User: The target is the heme utilization carrier protein HutX from Chrysiogenaceae: MTSVPETLQDEIRAIVEKNPSIMLSQLAREHGLEEGQIMPLLSPDMAVAVPADHFMDLWKEISQWKRITFIVVNEGMVVEVKGTLPQGSSGHGMFNLHEADNPLGGHIFIGKLGSIWLLSKPHFGVESHSVHFFTRENKPMFAVYVGRDPETRQLLEEVKNHFLTLKAKYGDHS
The starting antibody Fv is: VH: QVQLQESGPGLVKPSETLSLTCTVSGYSITDGDFLNWIRQPFGKGLEWMGYIWYKGKTGFNPSLKNRVTISRDTSKNQFSLKLSSVTAADTAVYYCAREGQTPEEEYWGQGTTVTVSS VL: DIQMTQSPSSLSASVGDRVTITCRASQDISYSLNWYQQKPGKAPKLLIYYADRLLSGVPSRFSGSGSGTDYTFTISSLQPEDIATYFCQQSNIFTSTFGGGTKLEIK

In silico complex, binder last:
Amino acid sequence: MTSVPETLQDEIRAIVEKNPSIMLSQLAREHGLEEGQIMPLLSPDMAVAVPADHFMDLWKEISQWKRITFIVVNEGMVVEVKGTLPQGSSGHGMFNLHEADNPLGGHIFIGKLGSIWLLSKPHFGVESHSVHFFTRENKPMFAVYVGRDPETRQLLEEVKNHFLTLKAKYGDHS
Amino acid sequence: QVQLQESGPGLVKPSETLSLTCTVSGYSITDGDFLNWIRQPFGKGLEWMGYIWYKGKTGFNPSLKNRVTISRDTSKNQFSLKLSSVTAADTAVYYCAREGQTPEEEYWGQGTTVTVSS
Amino acid sequence: DIQMTQSPSSLSASVGDRVTITCRASQDISYSLNWYQQKPGKAPKLLIYYADRLLSGVPSRFSGSGSGTDYTFTISSLQPEDIATYFCQQSNIFTSTFGGGTKLEIK
């Protein structure tokens, strides 16, 4: 994992400052970077790091939120699962999702996890708050977005407040 | 404080079934726990034997050729190992181990010696 | 089956020495590798998980590294209490495999 040269760091910061809605995946691709390399360059108001070894505590907290959207993006698809984040537990080298009555199940290869970021950034001009998980190679694994009311499409205020409280918790430790 | 303790006969005759129980204290076994058996022949390395997990799903070391059965009884806070058709090669220290919600919550029993002899 | 080749099988070193133990997997195990310490007469104790993450309370002289098929365990400055046998373990939902172990002794 190589550090981003200082001149490129400054360029990325300037671009995002001028256009907060820019697609970070596009920005990374255009500059020969991985998306996770951009996260530390964002302003503290926009992005806050969570230590990777806090994954279990973070997951336990988010699993109590009333509504989220779980998103996986790869070369050929975007998968979205709306609902609650299922409970899980570690074992046999993975984090295993095993909540009854939750349609989201499976296994997360948590040994590949390198970084976690709490992101407040407009997406296509719409207010969005999300938790992003990156591999040790700074590649996106998945993201968890603060949920919206299915009818009004507005962010659920109570879930947004939980996200912002979490973001303040990790942002104030200095 | 979480403790695991293996129990069962220390001597088993060849061709019989080795049967051990692991009793867990200080923690109530949940369906999400990975409950493992590991053995160590004298002077040799560790050999993972298998686990029982969520909804009774099991995984076993292929080298044991379906001789292994693992079960649990959450009402007694116990899980058990059966190894059929034992030979002298099955003489070892047997450990039970529990993998909890985080890697920091891994607990092992102290081990019990089982000798397979006529 | 994933096979784990651990080397060396035994090692003798002096207090203060840097000690290195390696494990090679028969296929890519993507950081799903643990390191255990076993002192005589006792159960193994987990030191390092996910290749390079130390459990709480493990001294900082212990470290792990590697990726893919090749993994390394290091003691930066050997202490007398580090006499033990060390094992690597690959683990996943399907199977788990331990390396053959490395018996570490003080000269």
Where do they meet?

Model: Mainly along the target's Ser89 to His98 and His107 to Leu113, plus Arg136 and Glu137. Both antibody chains surround the target's His92. Numbering is sequential along each chain. All structures and binding effects here are predictions, not experimental findings.

User: Report the expected effect of light isoleucine 93 to tryptophan, in CDR-L3.

Model: Likely improved. Isoleucine rests against the target's Met94 and His107, whereas tryptophan reaches its Phe109. That aromatic pairing plausibly outweighs the loss of light Ser91's hydrogen bond to target His92. This becomes the parent, the best design so far and the basis for the next step.

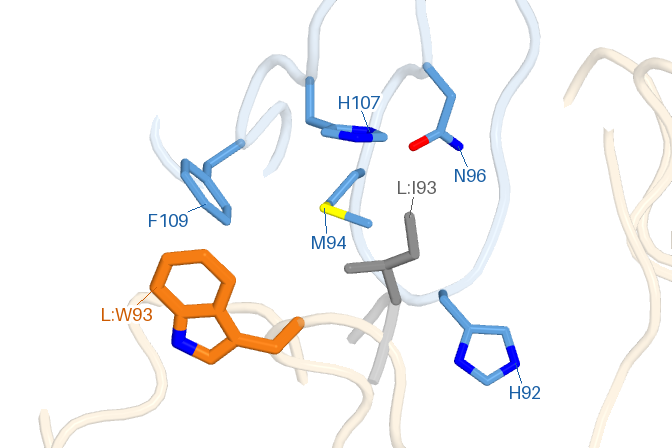
Light isoleucine 93 to tryptophan near target Met94, His107 and Phe109, with the old side chain gray, the new one orange and target residues blue. Dashes in these pictures mark polar contacts in a single prediction; only those that persist from model to model count as bonds in the text.

User: Up, down or flat: how do heavy glycine 32 to glutamine and tryptophan 53 to leucine affect binding?

Model: Sharply down in the prediction, with no reliable placement on the target. In the parent, Gly32 in CDR-H1 hydrogen-bonds through its backbone to target Ser89, and Trp53 in CDR-H2 covers target Asn96 and His107. Leucine may be too small to replace that ring, but either mutation could be responsible.

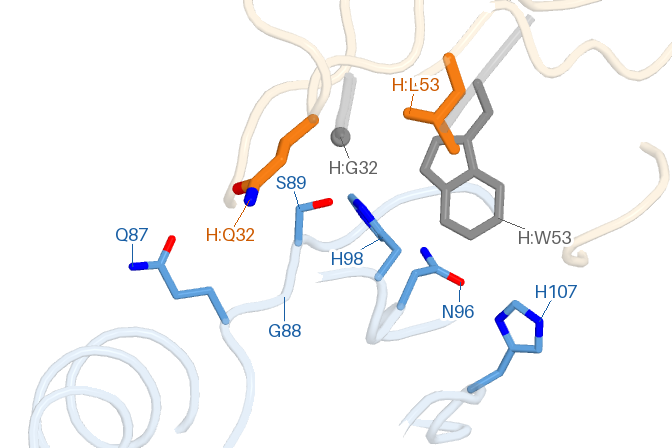
Heavy glycine 32 to glutamine and tryptophan 53 to leucine, near target Ser89, Asn96 and His107.

User: Does light arginine 53 to tryptophan leave affinity intact?

Model: No, predicted affinity drops. This CDR-L2 arginine hydrogen-bonds to the target's Leu113 backbone, despite lying near its like-charged Arg136. Tryptophan instead lies against target Ala52, Asp53, Phe55, Ile110 and Leu113. That hydrogen bond goes, as does heavy Asn36's to target His92, and the added surface apparently fails to compensate.

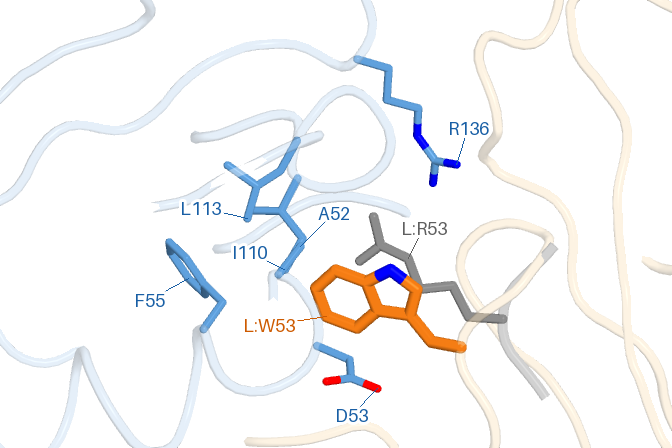
Light arginine 53 to tryptophan, near target Phe55, Leu113 and Arg136.

User: With light aspartate 52 to glutamate and serine 91 to histidine, does the antibody hold on more tightly?

Model: Seemingly not; its modelled grip loosens and its position becomes uncertain. In the parent, Asp52 in CDR-L2 forms a salt bridge with target Arg136, while Ser91 in CDR-L3 touches target His92 and makes a backbone hydrogen bond with target Gly93. A longer acid could misalign the bridge, or the ring could crowd His92.

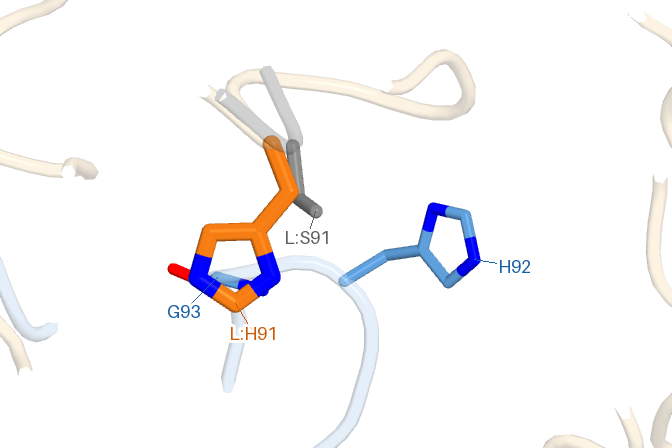
Light serine 91 to histidine, beside target His92 and Gly93.

User: Do heavy glycine 32 to tyrosine and glutamate 106 to tyrosine hurt binding?

Model: No, they are predicted to help. Position 32 trades its backbone bond to target Ser89 for ring packing on target His98. Position 106, in CDR-H3, has no lasting target contact before or after. Target His92 gains a hydrogen bond with light Thr95's backbone and loses the one with heavy Asn36. Neither mutation can be credited alone, and both enter the parent.

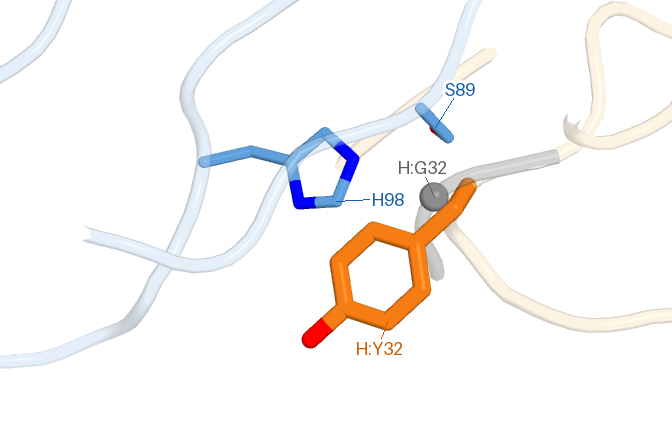
Heavy glycine 32 to tyrosine, near target Ser89 and His98.

User: Indicate whether heavy tryptophan 53 to threonine raises, lowers or preserves binding.

Model: It lowers predicted binding. Threonine loses tryptophan's packing on target Asn96 and His107. Heavy Tyr54 also leaves target His98, and light Thr95 loses its bond to target His92, although light Trp93 picks up target His107. The broad ring seems to fill space a short side chain cannot.

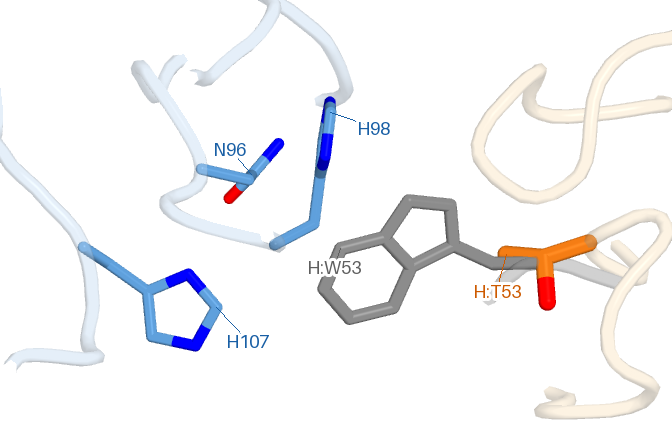
Heavy tryptophan 53 to threonine, near target Asn96, His98 and His107.

User: What is expected of light serine 91 to glutamine?

Model: Likely improved, and it joins the parent. Both residues sit against target His92, so the contacts leave the gain unexplained. A longer, flexible polar side chain may simply fit better.

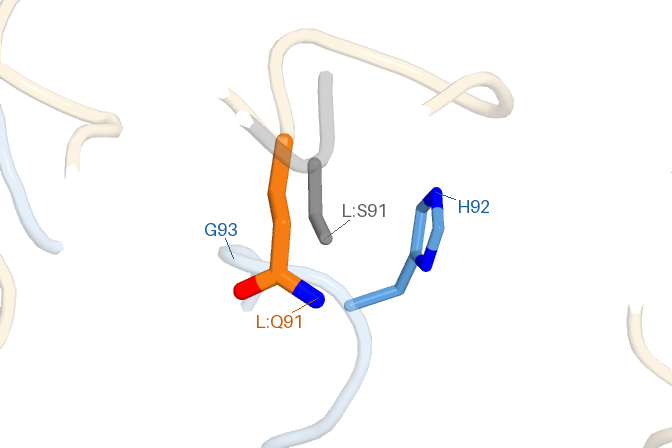
Light serine 91 to glutamine, beside target His92 and Gly93.

User: Up, down or flat for heavy tyrosine 32 to glycine with light tryptophan 93 to proline?

Model: Down, as modelled. Glycine only grazes target Ser89 and His98, where tyrosine leans on His98. Proline gives up target Phe109 and just brushes His92 and Met94. Heavy Pro103 gains contact with target Met56, but that apparently cannot offset removing the rings, whose separate effects are unclear.

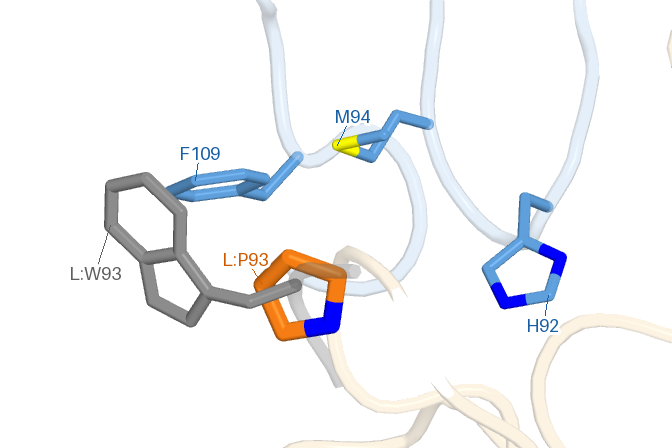
Light tryptophan 93 to proline, near target His92, Met94 and Phe109.

User: Does affinity survive heavy tyrosine 54 to serine and glycine 100 to glutamine, plus light phenylalanine 94 to tyrosine and threonine 95 to histidine?

Model: No, computed affinity drops. In CDR-H2, Ser54 loses tyrosine's packing and hydrogen bond with target His98. In CDR-H3, Gln100 turns a faint contact with target Ser90 into a backbone hydrogen bond. Both CDR-L3 positions keep their backbone bonds to target His92, but Tyr94 leaves target Met94 and His107, and light Trp93 leaves target Phe109. Lost packing is a plausible cause, though no single mutation can be blamed.

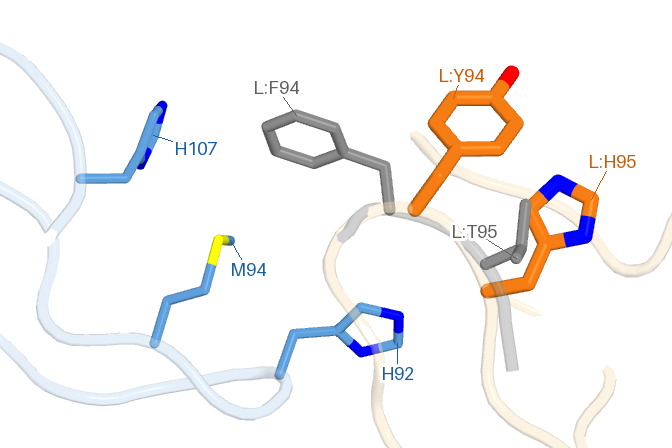
Light phenylalanine 94 to tyrosine and threonine 95 to histidine, near target His92, Met94 and His107.

User: Is the hold tighter with heavy glutamate 99 to arginine, plus light serine 30 to aspartate, tyrosine 31 to phenylalanine and serine 32 to glycine?

Model: Seemingly not; the predicted grip loosens greatly, leaving no dependable pose. The parent's Glu99, in CDR-H3, hydrogen-bonds to the target's His92 backbone. In CDR-L1, Ser30 touches target Lys112, Ser32 skims target Gly93, and Tyr31 lies against target Gly111, Lys112 and Arg136 while hydrogen-bonding to Glu137. Phenylalanine lacks the hydroxyl for that bond, and arginine reverses a charge, so several causes are possible.

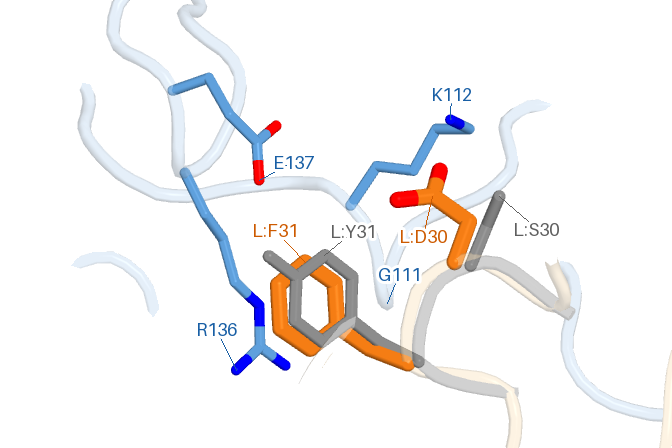
Light tyrosine 31 to phenylalanine and serine 30 to aspartate, laid onto the parent's pose near target Gly111, Lys112, Arg136 and Glu137.

User: Does heavy glutamate 99 to arginine alone hurt binding?

Model: Yes, it badly hurts predicted binding, and again no convincing complex emerges. Glutamate can accept a hydrogen bond from the target's His92 backbone, whereas arginine's bulky, positive side chain is a donor. This mutation could account for the previous result by itself, leaving those light mutations unresolved.

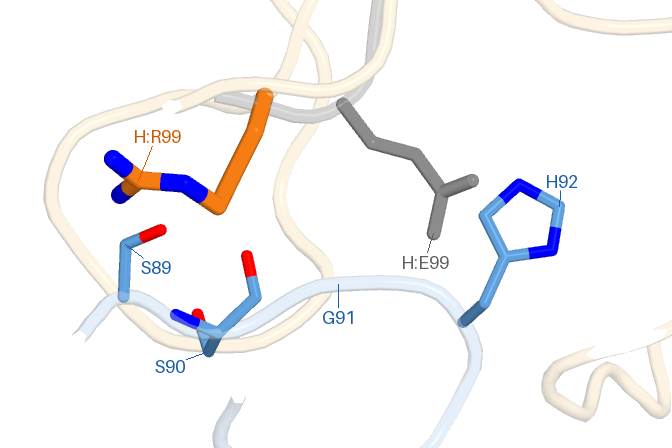
Heavy glutamate 99 to arginine, near target Ser90, Gly91 and His92.

User: Do heavy glycine 100 to arginine and threonine 102 to serine raise, lower or preserve binding?

Model: They lower it in the prediction. Within CDR-H3, Arg100 gains a backbone hydrogen bond to target Ser90, which glycine scarcely reaches. Ser102 keeps threonine's faint contact with Ser90 but loses that with target Met56. These small shifts do not explain the decline.

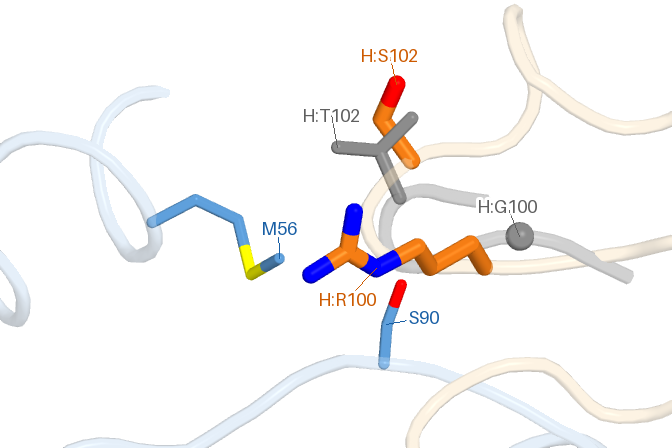
Heavy glycine 100 to arginine and threonine 102 to serine, near target Met56 and Ser90.

User: Report the expected effect of heavy phenylalanine 34 to leucine and tyrosine 51 to phenylalanine, with light aspartate 52 to asparagine and phenylalanine 94 to histidine.

Model: Likely severely impaired, with no trustworthy pose. In the parent, heavy Phe34 (CDR-H1) and Tyr51 (CDR-H2) press against target His92, with Phe34 also on Gly91. Light Phe94 covers target Met94 and His107. Reshaping this aromatic lining may spoil the fit, and neutral asparagine cannot keep the salt bridge to target Arg136. Their shares are unknown.

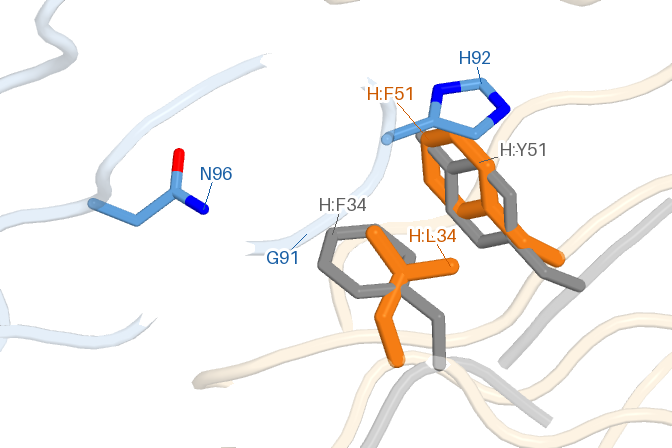
Heavy phenylalanine 34 to leucine and tyrosine 51 to phenylalanine, near target Gly91, His92 and Asn96.

User: Up, down or flat for heavy tyrosine 32 to glycine, tyrosine 54 to asparagine and glutamate 99 to aspartate, with light tyrosine 50 to histidine?

Model: Up, by prediction, making this the parent. Heavy Asp99 keeps the bond to target His92's backbone and adds packing on Gly91. Light His50, in CDR-L2, retains tyrosine's contacts with target Ile110, Gly111 and Arg136, and now hydrogen-bonds to the Gly93 backbone it previously just rested on. Heavy Gly32 and Asn54 largely release target His98. Heavy Pro103 settles against target Ser90, while heavy Trp48 leaves target His92 and heavy Gln101 leaves target Ser89. A closer fit around target Gly91 to Gly93 may outweigh the losses, but no mutation is isolated.

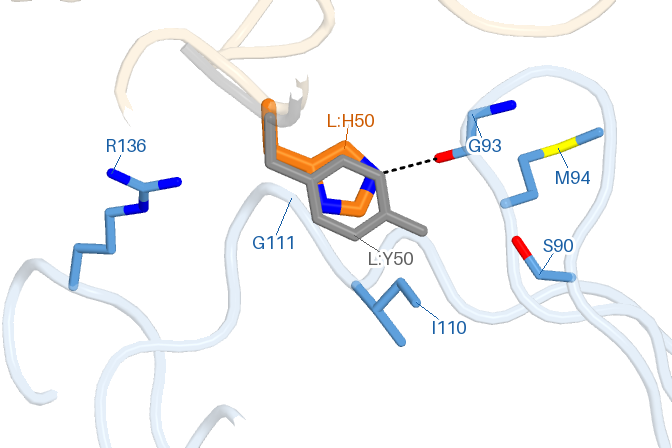
Light tyrosine 50 to histidine, near target Gly93, Ile110, Gly111 and Arg136.

User: Which design is best overall?

Model: That last one, predicted to bind far better than the start, with a confidently modelled interface. It carries heavy Asn54, Asp99 and Tyr106, and light His50, Gln91 and Trp93, with heavy Gly32 restored.
Its sequence is: VH: QVQLQESGPGLVKPSETLSLTCTVSGYSITDGDFLNWIRQPFGKGLEWMGYIWNKGKTGFNPSLKNRVTISRDTSKNQFSLKLSSVTAADTAVYYCARDGQTPEEYYWGQGTTVTVSS VL: DIQMTQSPSSLSASVGDRVTITCRASQDISYSLNWYQQKPGKAPKLLIYHADRLLSGVPSRFSGSGSGTDYTFTISSLQPEDIATYFCQQQNWFTSTFGGGTKLEIK

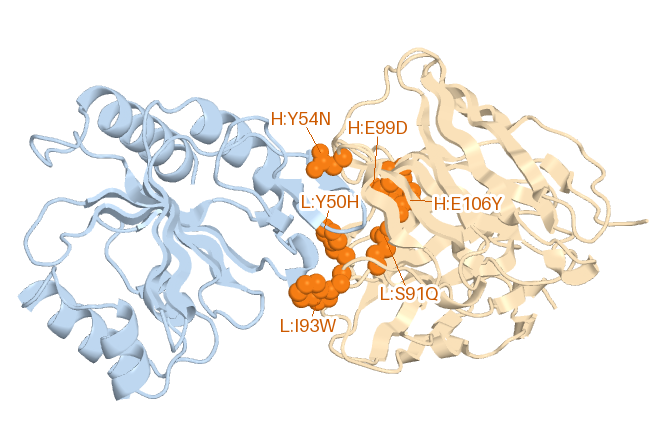
The final complex, with the target pale blue, the antibody pale orange and side chains that differ from the start as orange spheres.

User: What does this target want from a binder?

Model: The predictions favor enclosing target His92 with aromatic heavy Phe34 and Tyr51 and polar light Gln91, with an acid at heavy 99 bonding to its backbone. They favor broad rings at heavy 53, over target Asn96 and His107, and light 93, against target Phe109.

The best model also keeps light Phe94 on target Met94, light Tyr31 bonded to target Glu137, light Asp52 paired with target Arg136, and light His50 bonded to target Gly93, though none is tested alone. Packing on target His98 appears dispensable.

The predictions argue against arginine at heavy 99, a small residue at heavy 53, and tryptophan at light 53, where more contact does not bring better modelled binding.